# Side-chain replacements in a minibinder against a bacterial adenine phosphoribosyltransferase

The starting design is a 63-residue helical minibinder modelled against a bacterial adenine phosphoribosyltransferase, an enzyme of purine salvage.

Target: MDDLNVNDYLKSHIRTVPDWPAPGVQFRDITPLLQDPRVFRVLIDAFVHRYMHPALRPDVVAGLDARGFILGSVVAYELGLGFVPIRKKGKLPFTTVEETYELEYGSATVELHTDAVKPGQRVLLIDDLIATGGTMMAGKKLLEKLGATVIEGAAIVDLPELGGSERIRATGLKLFTLVSFEGH

Starting design: HITEADLNPKEKAVLEIARNAHAGGGLSPFFPDDEDFYEFIIAHKLVPGITLEQVEKVLKLVR

Backbone model:
């Protein structure tokens, strides 16, 4: 059996595409983590093993639009929990609450079904990658509008130079990530 | 009915990036919404000062 650190193993399977879609960008492509069934199992188990502990076990998993849906739904299923999506404005039918968050030069809006969570429920908030952190902070506010507590944010990849993980933590939300990249 | 001639220099810079992203296997798989593409541009400081409205304008030429 190899002694490979699980996070280093997962990091080695993330594809970096240099200078795409623009010069100076190091695009961190996580699709190889999903394609290989053994790597995918290891990825999912990293979250499940953390959140199966009673102190961290949520009542519901919420996933951010759209790549957080893959990770979040599988984690929810493995924990025996339900999954609720948080989507960009106009993409959910039925009755929603919304939260508008500031971009550097504009704003964007996310929505959540009014019946997605109940007051007092503990929520794990999942995305695939943390860049600016805006969507995750907005998702936290949406869940809090419905009376839930977001116990942690979680993602596969952190890009700390883009500032999102620092901003998320500054709101008081604990953030769990498996790997990080420097250099964009 | 926007054409490339209607774009200012910042909007033309966004168009070039969008064309690269489209040619590289589709804007949609990694940038499902115009907001996701905009947030990417802002996060990486690719076109300082660009607004979401301007990005939406440019993306009409790609889609």
């Amino acid at each position: 059996m190899d002694d490979l650190n699980v996070n280093d193993y997962l990091k080695s399977h993330i594809r970096t595409v240099p200078d795409w879609p623009a010069p100076g960008v190091q695009f961190r492509d996580i699709t190889p983590l999903l394609q290989d069934p053994r790597v995918f199992r290891v990825l999912i188990d990293a979250f499940v093993h953390r959140y199966m502990h009673p102190a961290l076990r949520p009542d519901v998993v919420a996933g951010l639009d759209a790549r957080g849906f893959i990770l979040g739904s599988v984690v929810a299923y493995e924990l025996g929990l339900g999954f609720v999506p948080i989507r960009k404005k106009g993409k959910l039918p039925f009755t929603t609450v919304e939260e508008t968050y500031e971009l550097e030069y504009g704003s964007a809006t996310v929505e959540l079904h009014t019946d997605a969570v109940k007051p007092g429920q503990r929520v794990l908030l999942i995305d695939d990658l943390i860049a600016t952190g805006g969507t995750m902070m907005a998702g936290k506010k949406l869940l809090e509008k419905l009376g839930a507590t977001v116990i942690e944010g979680a993602a596969i990849v952190d890009l700390p130079e883009l500032g999102g993980s620092e901003r998320i933590r500054a709101t008081g939300l604990k953030l769990f990530t498996l790997v990080s990249f420097e250099g964009h | 009915h926007i054409t490339e001639a209607d774009l200012n220099p910042k909007e033309k810079a966004v168009l070039e990036i969008a064309r690269n992203a489209h040619a590289g296997g589709g804007l949609s798989p990694f940038f499902p919404d115009d907001e996701d593409f905009y947030e990417f541009i802002i996060a990486h400081k690719l076109v300082p000062g660009i607004t979401l409205e301007q990005v939406e304008k440019v993306l009409k030429l790609v889609r």

The binder's first helix lies against the target's Trp20–Ala22 loop. Binder Phe30 and Phe40 rest on a largely nonpolar patch around target Phe27. The third helix also meets target Tyr101, Leu103 and Tyr105, while binder Asp33 and Asp36 pair with target Lys88.

All structures and outcomes here are model predictions, and experiments might show otherwise. Each variant is built on the running best, initially the starting design, and compared with it. Replacements always refer to the binder.

## I17V/N20L/A21I/F31Y

Ile17, Asn20 and Ala21 all touch target Pro21. Asn20 also hydrogen-bonds to the target loop, and Phe31 rests on target Trp20. These replacements are expected to weaken the complex greatly. No reliable pose emerges. Lost hydrogen bonding or crowding at position 21 may contribute, but the effects cannot be separated.

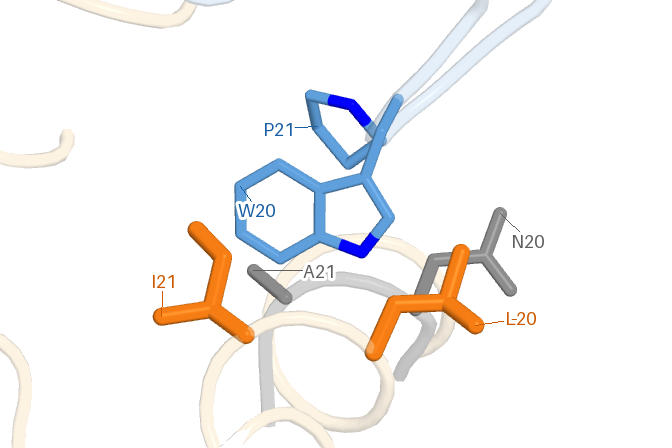
N20L and A21I near target Trp20 and Pro21, with old side chains gray, new ones orange and target residues blue. Throughout, dashed lines are the polar contacts of just the one model drawn; the text follows the consensus of the predictions, so the two can differ.

## F31Y/D33E/D36S/Y38Q

Phe31 contacts target Trp20, both aspartates pair with target Lys88, and Tyr38 lies against target Leu103 and Tyr105. With these replacements, the binder is predicted to grip worse. Its placement is uncertain, and the loss could stem from altered aromatic packing, altered charge pairing or both.

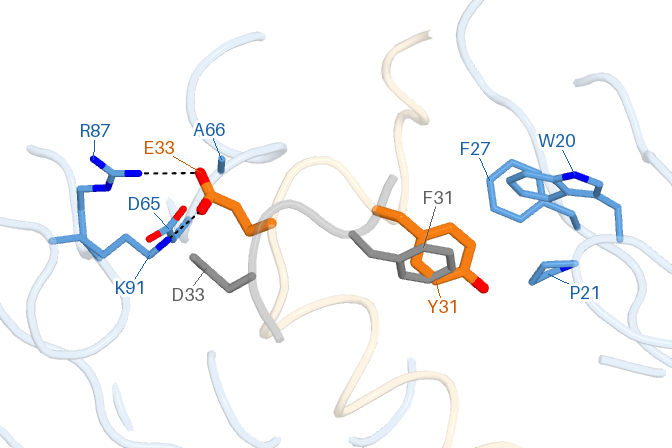
D33E and F31Y with target Trp20, Phe27, Asp65 and Lys91.

## A21K

Ala21, in the first helix, sets its methyl group against target Pro21. The A21K complex is predicted to be less tight than the running best. No dependable pose is found, but a long, charged side chain plausibly suits this close, nonpolar contact poorly.

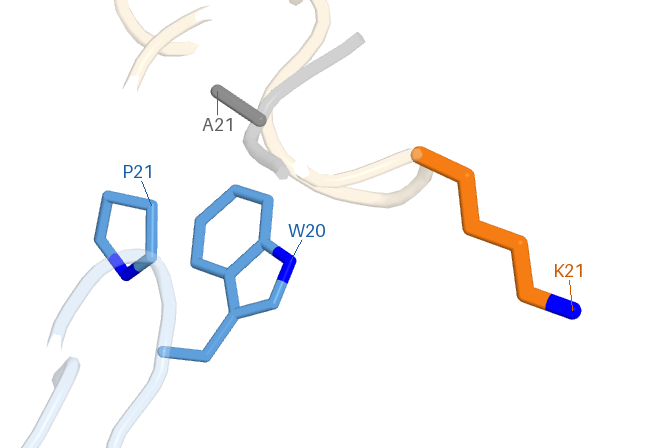
A21K, superimposed on the earlier design's pose, beside target Trp20 and Pro21.

## L46Y

Leu46, in the loop after the third helix, contacts target Ala22 and Val25. The L46Y variant is a weaker predicted binder than the running best. The model cannot place it with confidence. Tyrosine's rigid ring may fit these small nonpolar residues less well than leucine does.

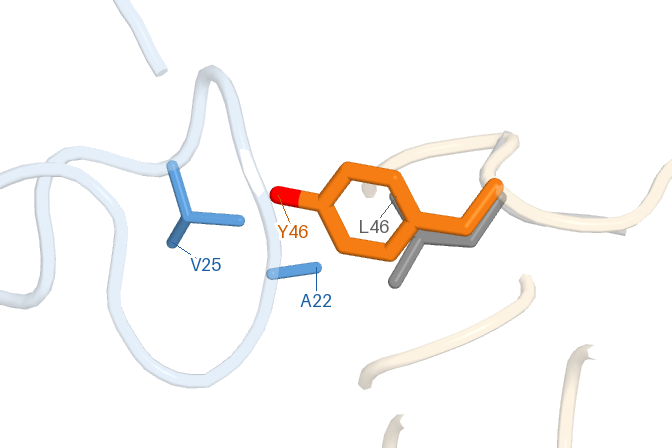
L46Y beside target Ala22 and Val25.

## E39N

Glu39, in the third helix, hydrogen-bonds to target Tyr101 and lies against it and Leu103. Once E39N is made, the modelled grip is about as tight as before. The shorter asparagine only grazes the target, but binder Glu35 now hydrogen-bonds to Tyr101, which may compensate. The replacement is not kept.

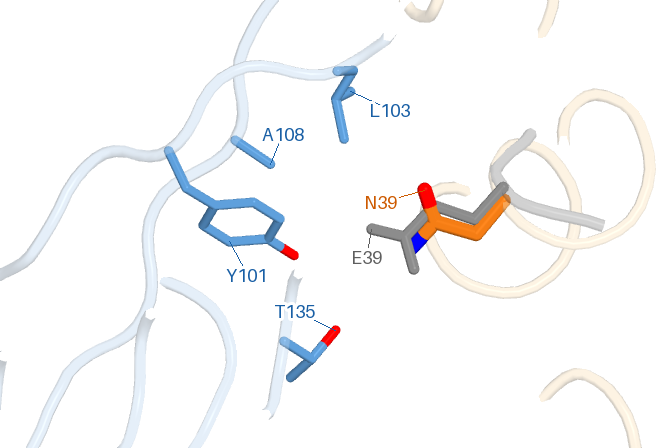
E39N with target Tyr101, Leu103, Ala108 and Thr135.

## I17L/D36E/F40M/L46Y

Ile17, Phe40 and Leu46 together cover target Pro21, Ala22, Val25 and Phe27, while Asp36 pairs with target Lys88. This combination is expected to weaken the complex.

Met40 keeps the phenylalanine's partners, but Leu17 makes only faint contact and Glu36 switches to target Arg67. Tyr46 trades nonpolar packing for a hydrogen bond to the backbone of target Pro23. Binder Asn20 also loses contacts with the target loop, suggesting that the first helix sits less snugly.

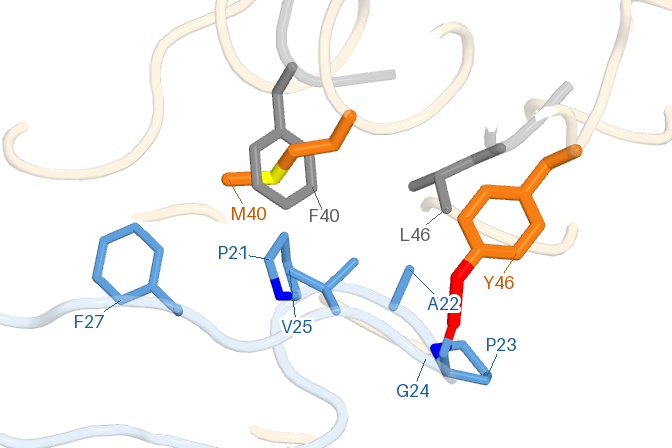
F40M and L46Y along target Pro21 to Val25 and Phe27.

## N20W/F30N/Y38I/L46S

Asn20 hydrogen-bonds to the target's Trp20 loop, and Phe30 covers target Trp20, Phe27 and Asp29. Tyr38 and Leu46 contact target Tyr105 and Val25, respectively. With these replacements, the predicted grip is far worse, and no credible pose remains. Removing two rings and a leucine probably costs considerable nonpolar contact, though no single cause is isolated.

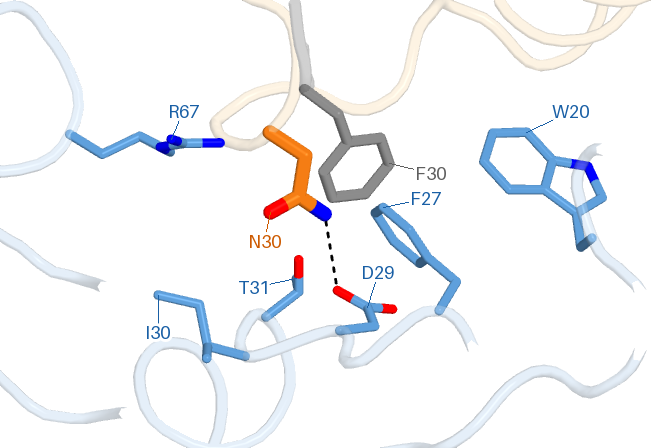
F30N among target Trp20, Phe27, Asp29 and Arg67.

## F30W

Phe30, in the second helix, lies on target Trp20, Phe27 and Asp29. The F30W complex is computed to be about as tight as the running best. Tryptophan gives up Trp20 but reaches target Ile30 and Arg67, with a backbone hydrogen bond to the latter. The exchange appears even, and Phe30 stays.

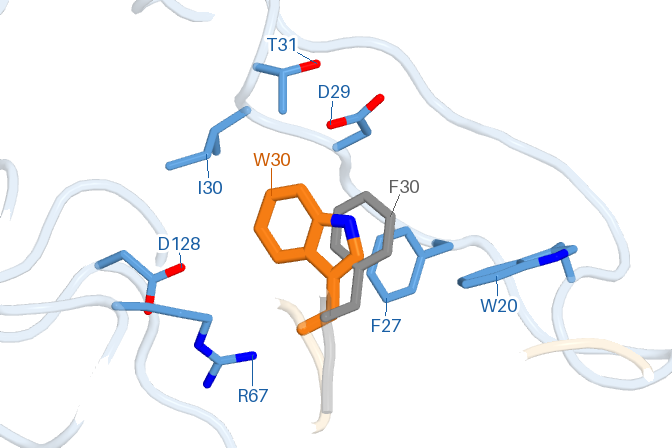
F30W with target Trp20, Phe27, Asp29, Ile30 and Arg67.

## N20R/F40M/H44T/L52F

Asn20 hydrogen-bonds to target Trp20 and Pro21, and Phe40 covers target Pro21, Val25 and Phe27. His44 and Leu52 scarcely reach the target. This variant is a weaker predicted binder than the running best. It lacks a trustworthy pose, so contacts cannot show which replacement is responsible.

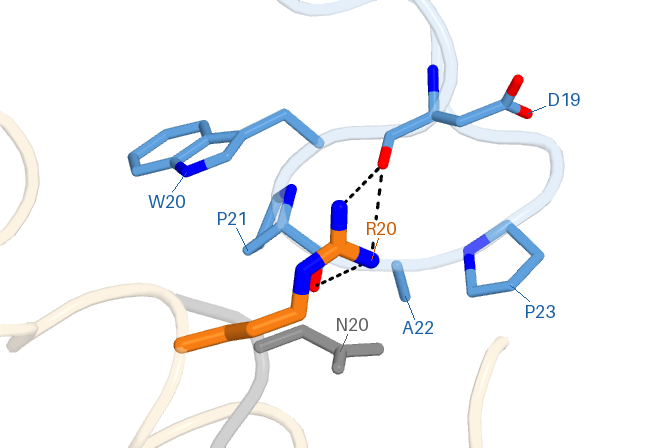
N20R beside the target loop from Asp19 to Pro23.

## D36S

Asp36, in the third helix, forms a salt bridge with target Lys88. Once D36S is made, the binder is expected to hold about as tightly as the running best. Serine makes no lasting target contact. The bridge seems dispensable, perhaps because binder Asp33 also pairs with Lys88. D36S is not carried forward.

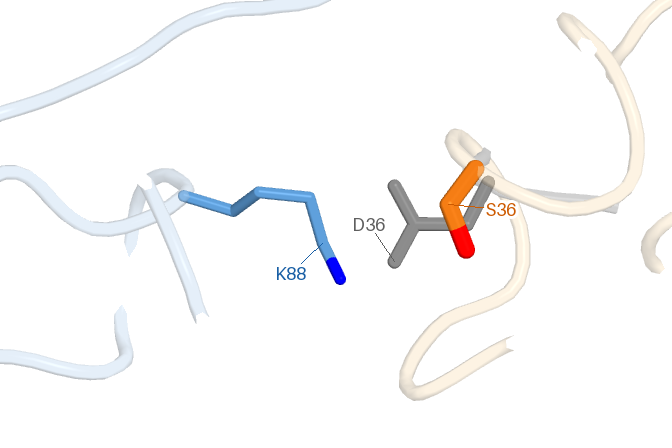
D36S beside target Lys88.

## I42N/A43Y/L46I/G49V

Ile42 contacts target Glu104 and Tyr105, and Leu46 contacts target Ala22 and Val25. Ala43 and Gly49 only brush the target. These replacements are expected to weaken the complex. The pose is unresolved. Added bulk at two small residues could crowd the interface or strain the binder, but neither explanation is tested alone.

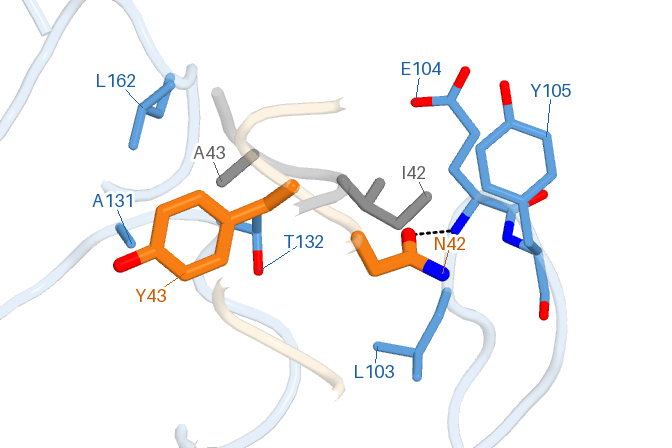
I42N and A43Y with target Glu104, Tyr105, Thr132 and Leu162.

## D33N/E35K/E39Q/L46V

Asp33 pairs with target Lys88 and Lys91, Glu35 touches target Ala108, Glu39 hydrogen-bonds to target Tyr101, and Leu46 meets target Val25. With these replacements, the modelled grip is much worse, and no firm pose is obtained. Removing three acids and adding a lysine near target Lys88 may be unfavorable, although the shorter Val46 could also contribute.

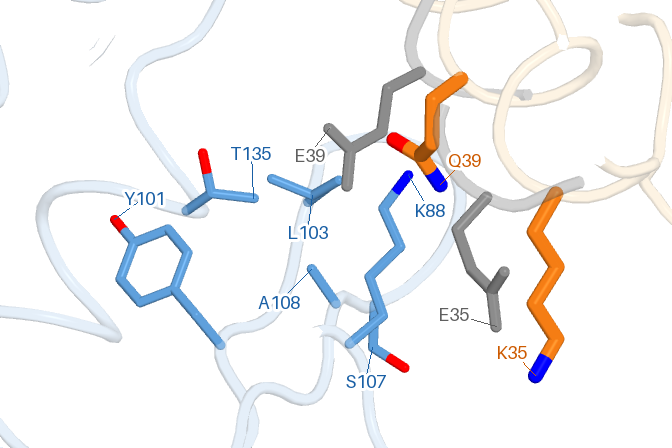
E39Q and E35K with target Lys88, Tyr101, Leu103 and Ala108.

## H44R

His44, late in the third helix, lies at the edge of contact with target Val25, Leu162 and His184. The H44R complex is predicted to be tighter than the running best.

Arginine lies against Val25 and His184 and hydrogen-bonds to the backbone of His184, the last residue of the target sequence. Its length and hydrogen-bond donors apparently bridge a gap that histidine leaves open. This variant becomes the running best.

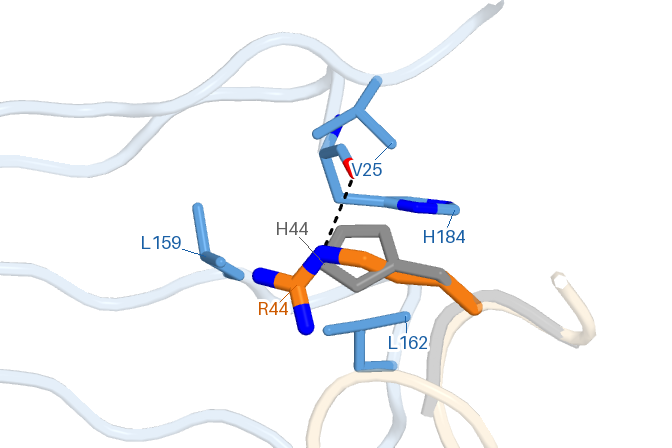
H44R with target Val25, Leu159, Leu162 and His184.

## D33H

Asp33, in the loop before the third helix, pairs with target Lys88 and Lys91 but sits close to the like-charged target Asp65. The D33H variant is essentially no different from the running best in predicted binding. Histidine hydrogen-bonds to Asp65 and touches both lysines, while binder Phe31 loses target Trp20. Relief of repulsion may offset the lost salt bridges. Asp33 remains in the running best.

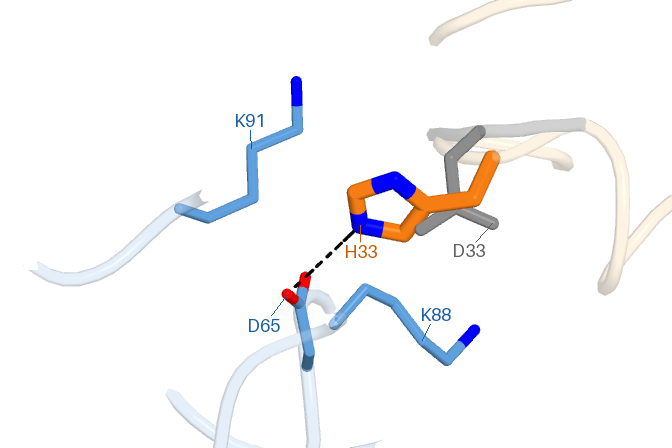
D33H among target Asp65, Lys88 and Lys91.

## R44K

Arg44 contacts target Val25 and His184 and hydrogen-bonds to the latter's backbone. Once R44K is made, the binder is predicted to grip far more loosely. Lysine keeps both interactions with His184 but loses Val25. Arginine's reach and flat guanidinium group may matter more than charge alone, though the contacts hardly explain so large a drop.

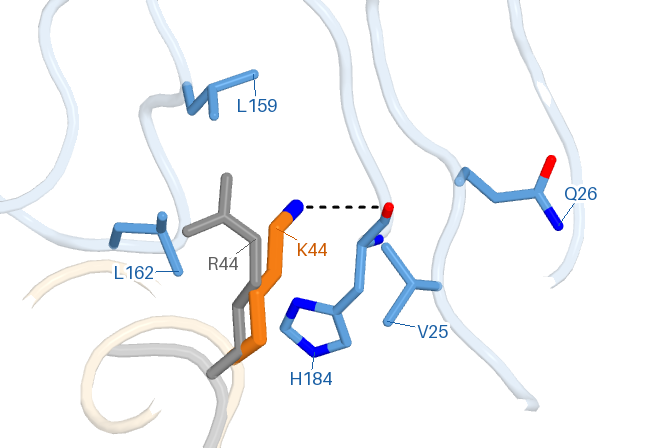
R44K with target Val25, Leu159, Leu162 and His184.

## F40K

In the running best, Phe40 extends from the third helix onto target Pro21 and Phe27. F40K is expected to weaken the complex severely. No convincing pose is found. Lysine probably sacrifices ring packing while placing a charge on a nonpolar surface that cannot compensate for it.

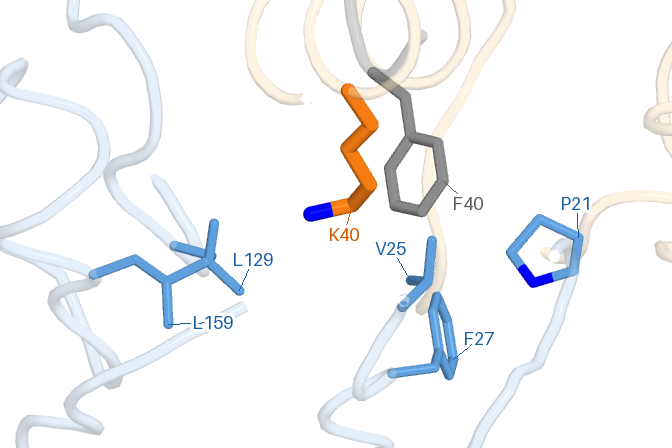
F40K among target Pro21, Val25, Phe27, Leu129 and Leu159.

## F30Y

Phe30 now contacts target Phe27, Asp29 and Thr31. With F30Y, the computed grip is about the same. Tyrosine keeps Phe27, reaches target Arg67 and hydrogen-bonds to Asp29 and Thr31. These bonds may only repay the cost of taking the hydroxyl out of water. Phe30 is retained.

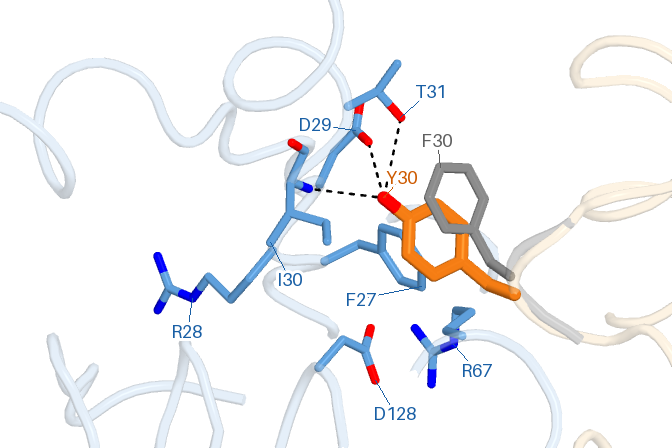
F30Y with target Phe27, Asp29, Thr31 and Arg67.

## N20T/P29K/D33H/I42V

Asn20 hydrogen-bonds to the target's Trp20 loop, and Pro29, in the second helix, only skims target Arg67. Asp33 sits among target Asp65, Lys88 and Lys91, and Ile42 contacts target Glu104 and Tyr105. This complex is predicted to be far tighter than the running best, and all four replacements are kept.

Thr20 touches target Pro21 without the former hydrogen bonds. Lys29 rests on target Thr31, despite the nearby positive charge of target Arg15. His33 hydrogen-bonds to Asp65, and Val42 makes little contact. Binder Glu39 gains a salt bridge to Lys88, while binder Tyr38 loses its hydrogen bond to Tyr105.

These mixed changes do not readily explain the size of the gain. D33H alone is about neutral and the others are not tested singly, so no one replacement can be credited.

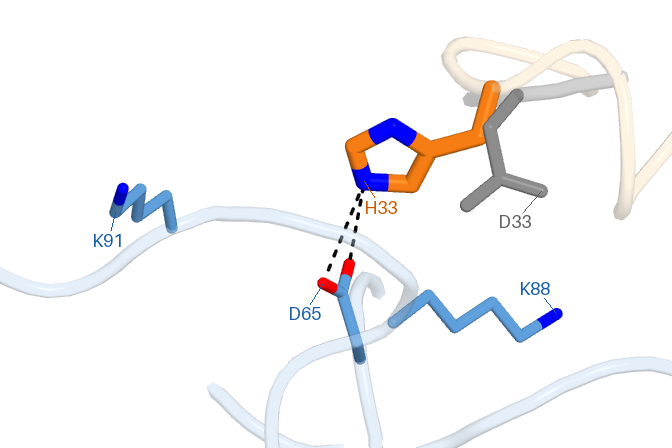
D33H with target Asp65, Lys88 and Lys91.

## The resulting design

The best design overall carries N20T/P29K/D33H/I42V/H44R. Its interface is modelled with confidence, and its predicted binding is far stronger than that of the starting design.

Final design: HITEADLNPKEKAVLEIARTAHAGGGLSKFFPHDEDFYEFIVARKLVPGITLEQVEKVLKLVR

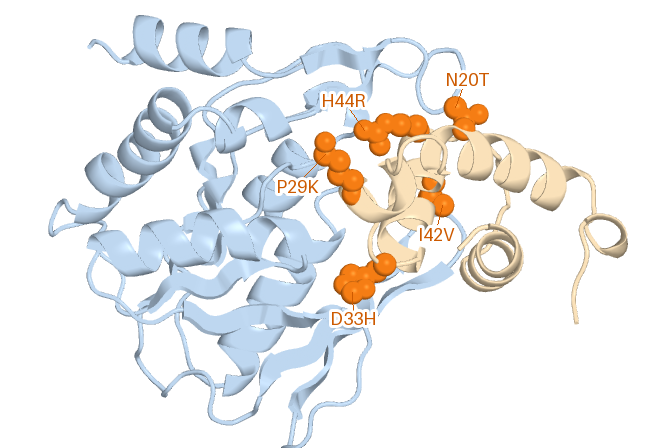
The whole final complex, with the target pale blue, the binder pale orange and side chains that differ from the start as orange spheres.

## What the target wants from a binder

The predictions favor nonpolar coverage of target Trp20, Pro21, Val25 and Phe27. Binder Phe40 is central, with small Ala21 against the proline and Leu46 on the valine. Ile17 and Phe31 complete this surface but are not tested individually. At binder position 30, phenylalanine, tyrosine and tryptophan serve about equally.

At binder position 44, arginine is preferred over histidine and lysine, apparently because it engages both target Val25 and His184. It is the only improvement traced to one replacement. Thr20, Lys29, His33 and Val42 are supported as a set.

The polar region is more forgiving. Binder Asp36 and Glu39 pair with target Lys88, and Glu39 and Tyr38 lie against target Leu103. The acids at binder positions 33, 36 and 39 can each be replaced with little predicted effect, so added or lost polar contacts are a poor guide on their own.

The predictions argue against lysine at binder positions 21, 40 and 44 and against tyrosine at 46. Less directly, they discourage removing several aromatic contacts or several acids near target Lys88 at once.